# Swaps in a nanobody against a Fic family protein

The target was a Fic family protein from Gammaproteobacteria.

Target sequence: MCLKITKTNKGNFLSDHNGCSIIESQETLKQATPEANNYESAVLSYCMTPKNREQIQQHLGLKNREYFIKNILKPLIDASKLALTIPDKPTSPKQKFITVQTGQ

Starting nanobody, numbered sequentially: QVQLQESGGGLVQAGGSLRLSCAASGSISSFGWMGWYRQAPGKQRELVAVIIDESRYYADSVKGRFTISRDNAKNTVYLQMDSLRPEDTAVYYCNADDEDDGDEEYWGQGTQVTVSS

Modelled complex:
Amino acid sequence: MCLKITKTNKGNFLSDHNGCSIIESQETLKQATPEANNYESAVLSYCMTPKNREQIQQHLGLKNREYFIKNILKPLIDASKLALTIPDKPTSPKQKFITVQTGQ
Amino acid sequence: QVQLQESGGGLVQAGGSLRLSCAASGSISSFGWMGWYRQAPGKQRELVAVIIDESRYYADSVKGRFTISRDNAKNTVYLQMDSLRPEDTAVYYCNADDEDDGDEEYWGQGTQVTVSS
């Protein structure tokens, strides 16, 4: 399984968060996979105890909230790698996130 | 000066039950969340359960067998462990987050749970 976050150099952003692909030739210079792995790994390690959105974002040093939610937080939740501690109230101001421990 | 003290660990046969308690003492107004983690020899510490207000989260390996609960008047969190299995053998740690700013997390020293077949 892989999670794709595609980002071009010089600040362009791509919104493709579905599917799994590896671009080998010229496009390897445009792959953001190492950056996505760094962010994902950091979030999953940090959230071994419950953290709110602001704590996670600050831990990564990211200032843009919309970028963080759309490209990092929500994909991890959608992939079931992070879980909501208050799933019946998704927008709760007390919501925290915790790393899912898989059986495998 | 906040201290967490676990109790209720021990030796139990598979299929049995234990109830762990974790009491907080010291100068703290309230906890944001309280939880239980465990560590078996040679393994990484792993989540067991966490409680935030009235919401409860459990690791998949313990769902349906373990129940976390909290007594806010006593600043105490409990872990009721039923249908125990040998793989539940571990040191169980209580932890909690201070609701105030400062990113303070407190950990107890742990209590041993041993499940024999």

All structures and binding outcomes described here were predicted by computation rather than measured.

## Valine 50 to tryptophan, aspartate 53 to proline, serine 55 to proline

In the starting binder, Val50 touched target Pro50, Asp53 formed a salt bridge with target Lys94, and Ser55 lay against target Ile86. Predicted affinity decreased sharply with these CDR2 swaps, and no reliable complex emerged. Tryptophan may have crowded the interface, or the prolines distorted the loop.

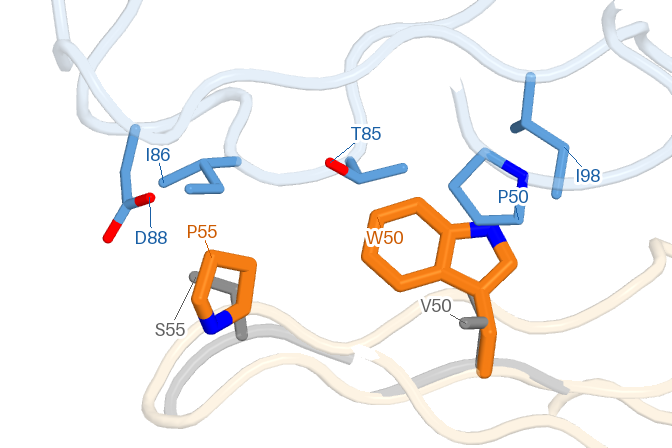
Valine 50 to tryptophan and serine 55 to proline, overlaid on the earlier pose near target Pro50 and Ile86 (old side chains gray, new orange, target blue). In every panel, a dashed line is a polar contact in that particular model; a bond that most other predictions lack is treated as absent in the text.

## Tryptophan 33 to glycine, aspartate 53 to histidine, serine 55 to asparagine

Binder Trp33, in CDR1, covered target Thr49, Pro50 and Lys96, while binder Asp53 and Ser55 met target Lys94 and Ile86. The modelled interaction became much weaker, with no dependable placement. Losing the large ring and the negative charge could each have contributed.

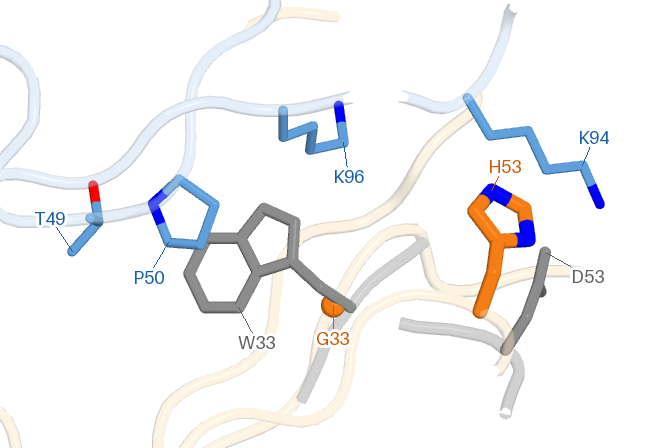
Tryptophan 33 to glycine and aspartate 53 to histidine, overlaid on the earlier pose near target Pro50 and Lys94.

## Isoleucine 52 to leucine, aspartate 53 to tyrosine

Binder Ile52 rested against target Thr85 and Lys96, beside the aspartate that paired with target Lys94. This design came out far behind in the prediction, its position unresolved. Tyrosine could not keep the salt bridge, and leucine's different branching may have fitted poorly.

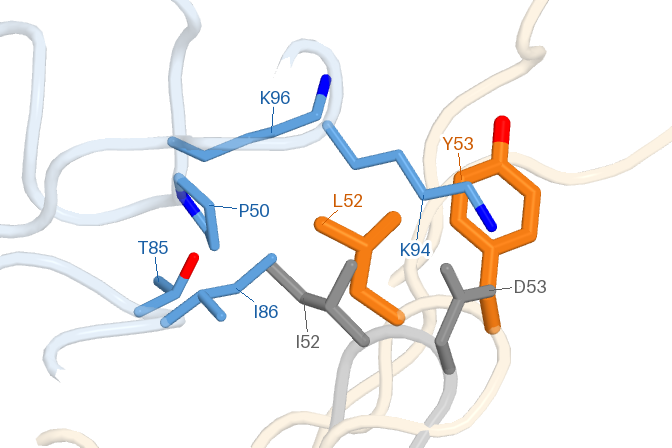
Isoleucine 52 to leucine and aspartate 53 to tyrosine, with target Thr85, Lys94 and Lys96.

## Arginine 56 to isoleucine, aspartate 103 to leucine, glutamate 105 to tryptophan

Binder Arg56 grazed target Thr85. In CDR3, Asp103 hydrogen-bonded to target Gln55, while Glu105 hydrogen-bonded to target Thr49 and paired with target Lys51. Predicted binding was far weaker, and the new contacts were uncertain. The hydrophobic replacements may have left polar partners unsatisfied.

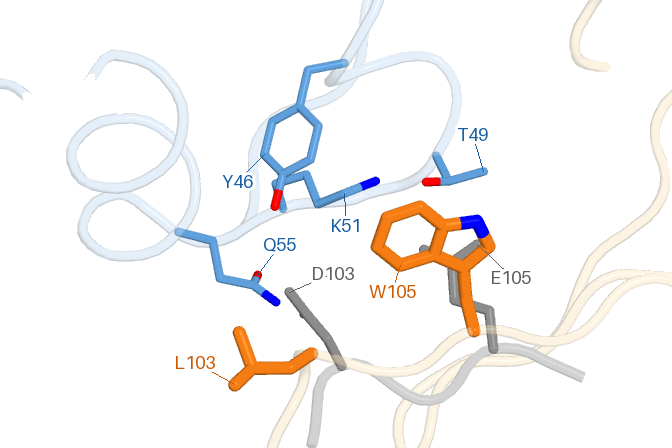
Aspartate 103 to leucine and glutamate 105 to tryptophan, with target Thr49, Lys51 and Gln55.

## Valine 50 to glutamine, tyrosine 57 to alanine

Binder Val50 met target Pro50, and Tyr57 in CDR2 lay over target Ala83 and Ile98. The pair was predicted to be very harmful. No credible complex formed, perhaps because a polar amide and a small methyl group covered these nonpolar surfaces poorly.

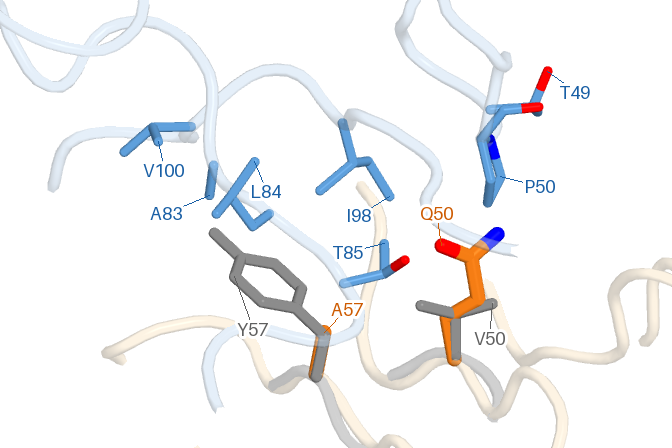
Valine 50 to glutamine and tyrosine 57 to alanine, overlaid on the earlier pose near target Pro50 and Ile98.

## Isoleucine 52 to alanine, tyrosine 57 to asparagine

Binder Ile52 contacted target Thr85 and Lys96, and binder Tyr57 covered target Ala83 and Ile98. Predicted affinity fell steeply, leaving the starting nanobody as the incumbent, or best design so far. The variant could not be placed reliably, plausibly because both swaps removed hydrophobic bulk.

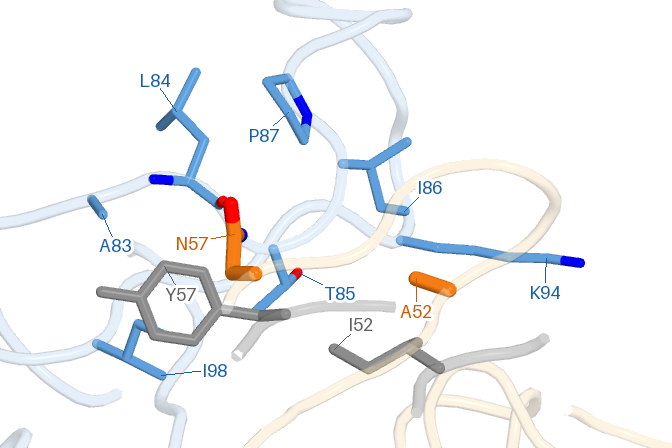
Isoleucine 52 to alanine and tyrosine 57 to asparagine, with target Ala83, Thr85 and Ile98.

## Tryptophan 33 to tyrosine, tyrosine 57 to phenylalanine, aspartate 103 to asparagine

Binder Trp33 touched target Thr49, Pro50 and Lys96; binder Tyr57 touched target Ala83 and Ile98; and binder Asp103 hydrogen-bonded to target Gln55. The modelled interaction became much stronger, and this design became the incumbent.

Binder Tyr33 retained target Pro50 and Lys96, binder Phe57 kept the same partners, and binder Asn103 touched target Gln55 without the hydrogen bond. These contacts did not explain the gain, although phenylalanine, lacking a hydroxyl, may have better suited its nonpolar patch.

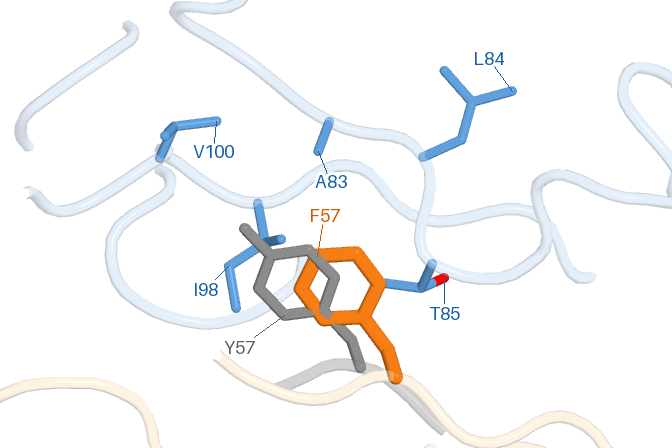
Tyrosine 57 to phenylalanine, with target Ala83 and Ile98.

## Asparagine 103 to aspartate, glutamate 104 to tyrosine

Binder Asn103 leaned on target Gln55, whereas binder Glu104 had no lasting partner. Predicted affinity increased, and both swaps were carried forward.

The binder shifted. Its restored Asp103 formed a salt bridge with target Lys7 and hydrogen bonds to target Tyr46 and Gln55, and its Gly102 backbone also bonded to that glutamine. Binder Tyr104 only brushed target Lys7. The polar network probably helped, though neither swap was tested alone.

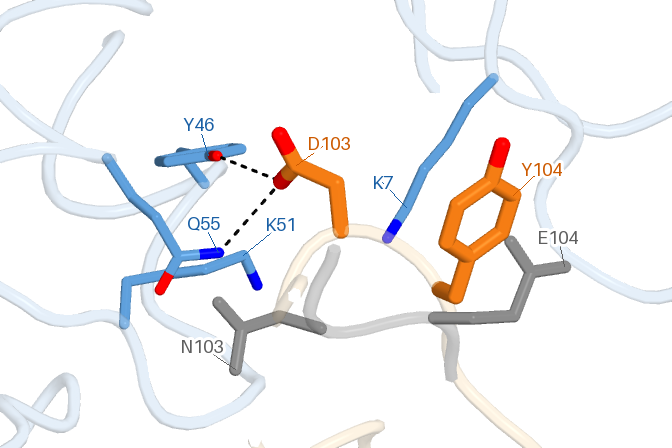
Asparagine 103 to aspartate and glutamate 104 to tyrosine near target Lys7, Tyr46 and Gln55, with the old binder overlaid on the new pose.

## Tyrosine 33 to leucine, aspartate 53 to tyrosine, phenylalanine 57 to isoleucine

The incumbent's Tyr33 met target Pro50 and Lys96, its Asp53 paired with target Lys94, and its Phe57 covered target Ala83, Thr85 and Ile98. Predicted binding was much weaker, without a trustworthy arrangement. Branched side chains may have substituted poorly for flat rings, but the acid was also gone.

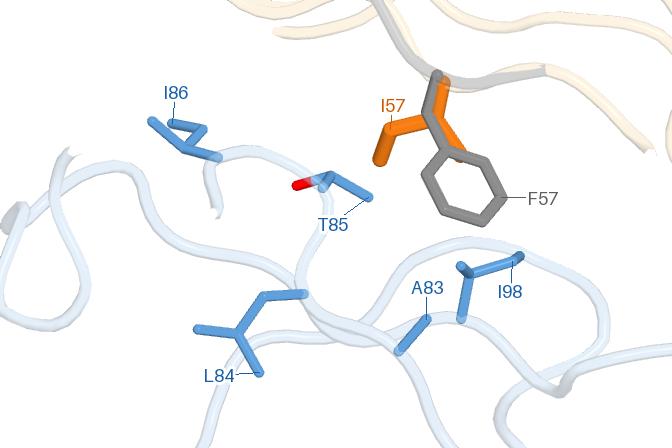
Phenylalanine 57 to isoleucine, overlaid on the earlier pose near target Ala83 and Ile98.

## Glycine 32 to lysine, isoleucine 52 to arginine

Gly32 in CDR1 made no persistent contact, while binder Ile52 now touched target Ile86 and Lys96. The design fell far behind in the prediction and found no convincing position. Target Lys94 and Lys96 may have repelled the added positive charges.

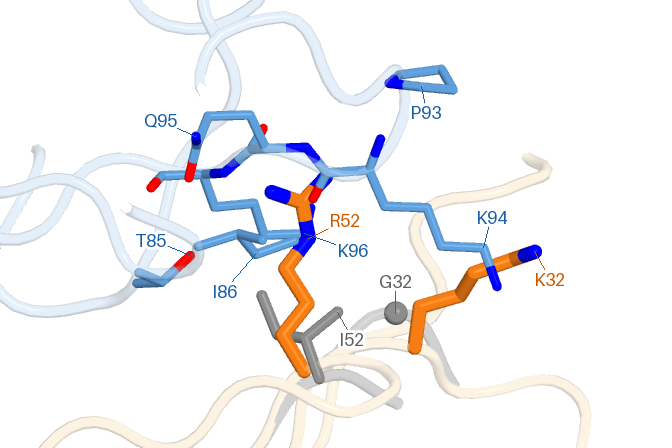
Glycine 32 to lysine and isoleucine 52 to arginine, overlaid on the earlier pose near target Lys94 and Lys96.

## Tyrosine 33 to phenylalanine, glutamate 99 to glutamine

Binder Tyr33 sat against target Pro50 and Lys96, and Glu99 in CDR3 skimmed target Lys94. These swaps were predicted to be very harmful, leaving the complex uncertain. The earlier contacts did not explain so large a loss; the hydroxyl or longer-range attraction to the lysine may have mattered.

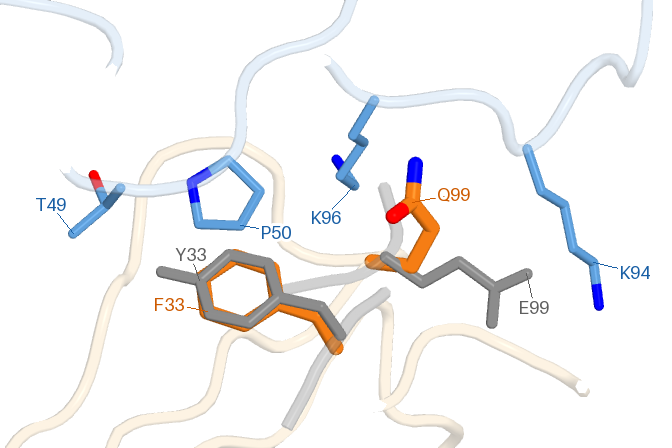
Tyrosine 33 to phenylalanine and glutamate 99 to glutamine, overlaid on the earlier pose near target Pro50 and Lys94.

## Valine 50 to leucine, serine 55 to aspartate

Binder Val50 and Ser55 touched target Pro50 and Ile86, respectively. The modelled interaction weakened greatly. The binder moved: its Leu50 still reached the proline, but its Asp55 had no stable partner, its Leu47 left target Ile98, and its Ile52 left target Ile86 and Lys96. Extra bulk, or charge beside a nonpolar residue, may have displaced this face.

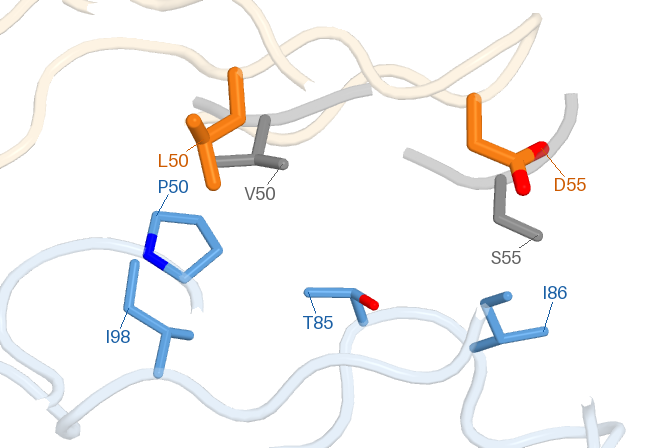
Valine 50 to leucine and serine 55 to aspartate, with target Pro50 and Ile86.

## Tyrosine 33 to glycine, tyrosine 104 to glutamate

Binder Tyr33 covered target Pro50 and Lys96, while binder Tyr104 scarcely reached target Lys7. Predicted affinity decreased markedly, and no clear binding mode remained. Removing the CDR1 ring probably left a gap, though the CDR3 reversion could also have contributed.

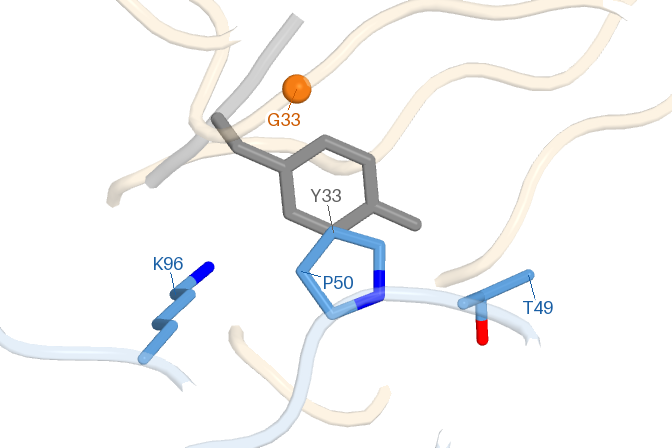
Tyrosine 33 to glycine, with target Pro50 and Lys96.

## Isoleucine 52 to valine, glutamate 105 to leucine

Binder Ile52 contacted target Ile86 and Lys96; binder Glu105 hydrogen-bonded to target Thr49 and formed a salt bridge with target Lys51. This design came out ahead in the prediction and became the incumbent.

In a shifted pose, binder Val52 kept those partners and added target Thr85. Binder Leu105 lay against target Thr49, its backbone hydrogen-bonding to that of target Asn9. Binder Ser55 gained a hydrogen bond to the target's Thr85 backbone, and binder Asp103 and Tyr106 settled against target Tyr46 and Asn9, respectively. A closer overall fit apparently outweighed the lost salt bridge.

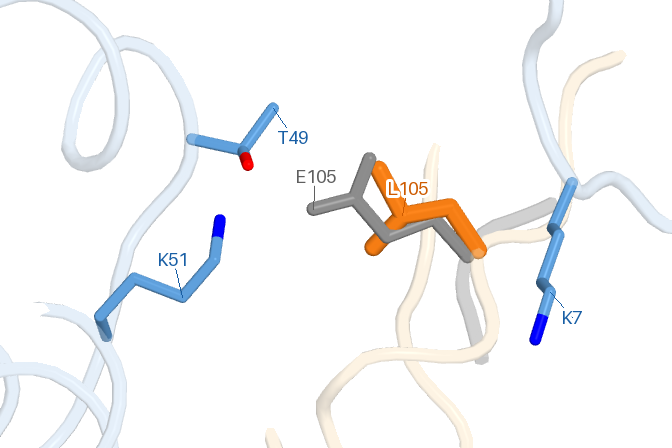
Glutamate 105 to leucine, with target Lys7, Thr49 and Lys51.

## Aspartate 53 to glutamate, serine 55 to valine, phenylalanine 57 to glutamine

The incumbent's Asp53 paired with target Lys94, its Ser55 engaged target Thr85 and Ile86, and its Phe57 covered target Ala83 and Ile98. Predicted binding was far weaker.

Binder Glu53 still touched the lysine but lost the salt bridge, Val55 of the binder kept only the isoleucine, and its Gln57 traded the nonpolar patch for a hydrogen bond to the target's Thr85 backbone. Binder Val50, Val52 and Asp103 also lost packing. These losses probably outweighed a new salt bridge between binder Glu99 and target Lys94.

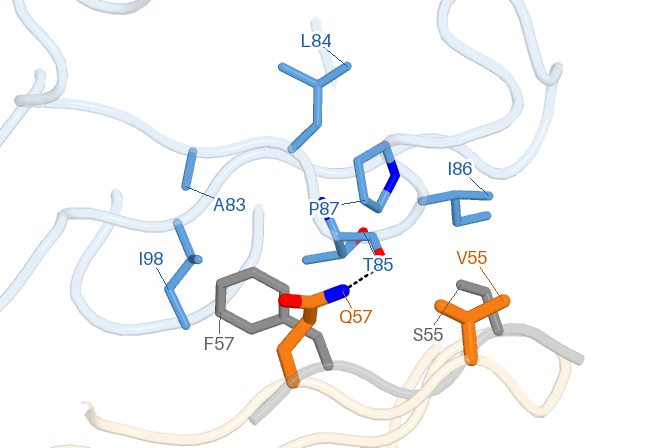
Serine 55 to valine and phenylalanine 57 to glutamine, with target Thr85, Ile86 and Ile98.

## Aspartate 53 to tyrosine, tyrosine 104 to histidine

Binder Asp53 paired with target Lys94, and binder Tyr104 now rested on target Thr8 and Asn9. The modelled interaction grew much weaker, with no reliable geometry. Losing the salt bridge was a plausible cause, as was the smaller CDR3 ring.

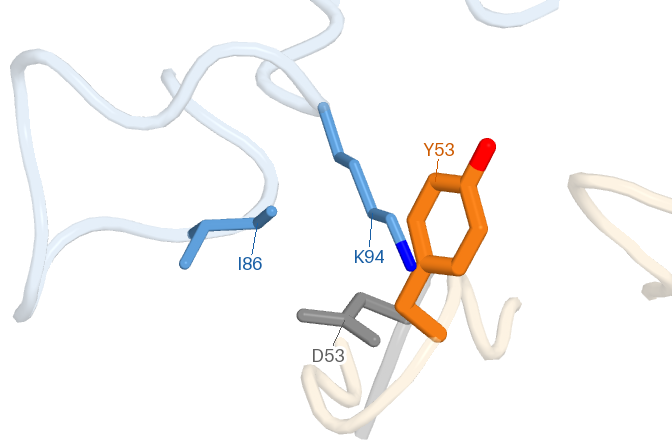
Aspartate 53 to tyrosine, overlaid on the earlier pose near target Ile86 and Lys94.

## Asparagine 95 to arginine, tyrosine 104 to phenylalanine

In CDR3, Asn95 lightly touched target Thr49, and Tyr104 met target Thr8 and Asn9. Predicted affinity dropped sharply, and the new contacts could not be established. The long, charged arginine may have crowded the interface, although the missing hydroxyl could also have mattered.

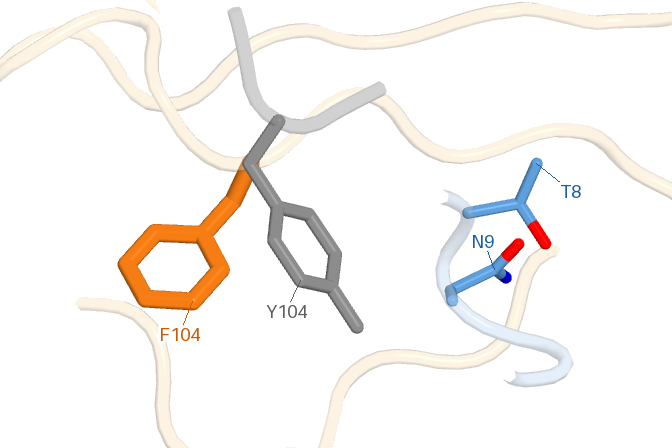
Tyrosine 104 to phenylalanine, overlaid on the earlier pose near target Thr8 and Asn9.

## What the predictions favored

The best design carried tryptophan 33 to tyrosine, isoleucine 52 to valine, tyrosine 57 to phenylalanine, glutamate 104 to tyrosine and glutamate 105 to leucine. Its interface was confidently modelled, and its predicted binding was far stronger than at the start.

Final sequence: QVQLQESGGGLVQAGGSLRLSCAASGSISSFGYMGWYRQAPGKQRELVAVIVDESRFYADSVKGRFTISRDNAKNTVYLQMDSLRPEDTAVYYCNADDEDDGDYLYWGQGTQVTVSS

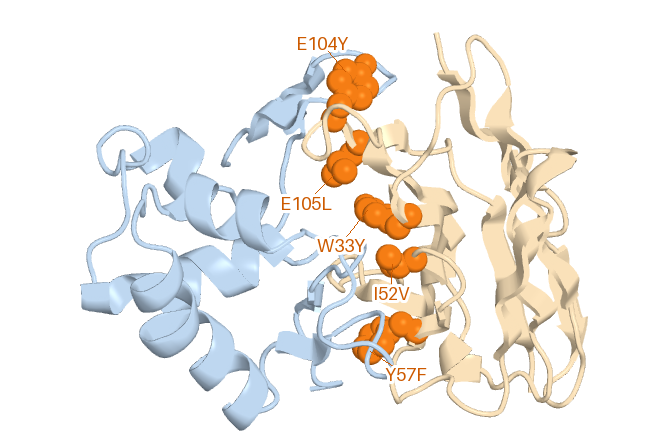
The final complex, with the target pale blue, the binder pale orange and the changed side chains as orange spheres.

The predictions favored aromatic rings at binder positions 33 and 57: tyrosine against target Pro50 and Lys96, and phenylalanine over target Ala83 and Ile98. Compact valines suited positions 50 and 52, and serine at 55 offered a hydrogen bond to the target backbone. Binder Asp53 and Asp97 paired with target Lys94 and Lys96, while binder Asp103 hydrogen-bonded to target Tyr46 and Gln55. Aromatic or hydrophobic residues at binder positions 104 to 107 lay along target Thr8, Asn9 and Thr49, and framework Tyr37 and Leu47 held target Met48, Thr49, Ile98 and Gln101.

Designs fared poorly in the predictions when they replaced binder Asp53, removed the ring at 33 or 57, enlarged position 50, or introduced lysine or arginine at 32, 52 or 95. Because swaps always came in groups, these preferences remained inferences about individual positions.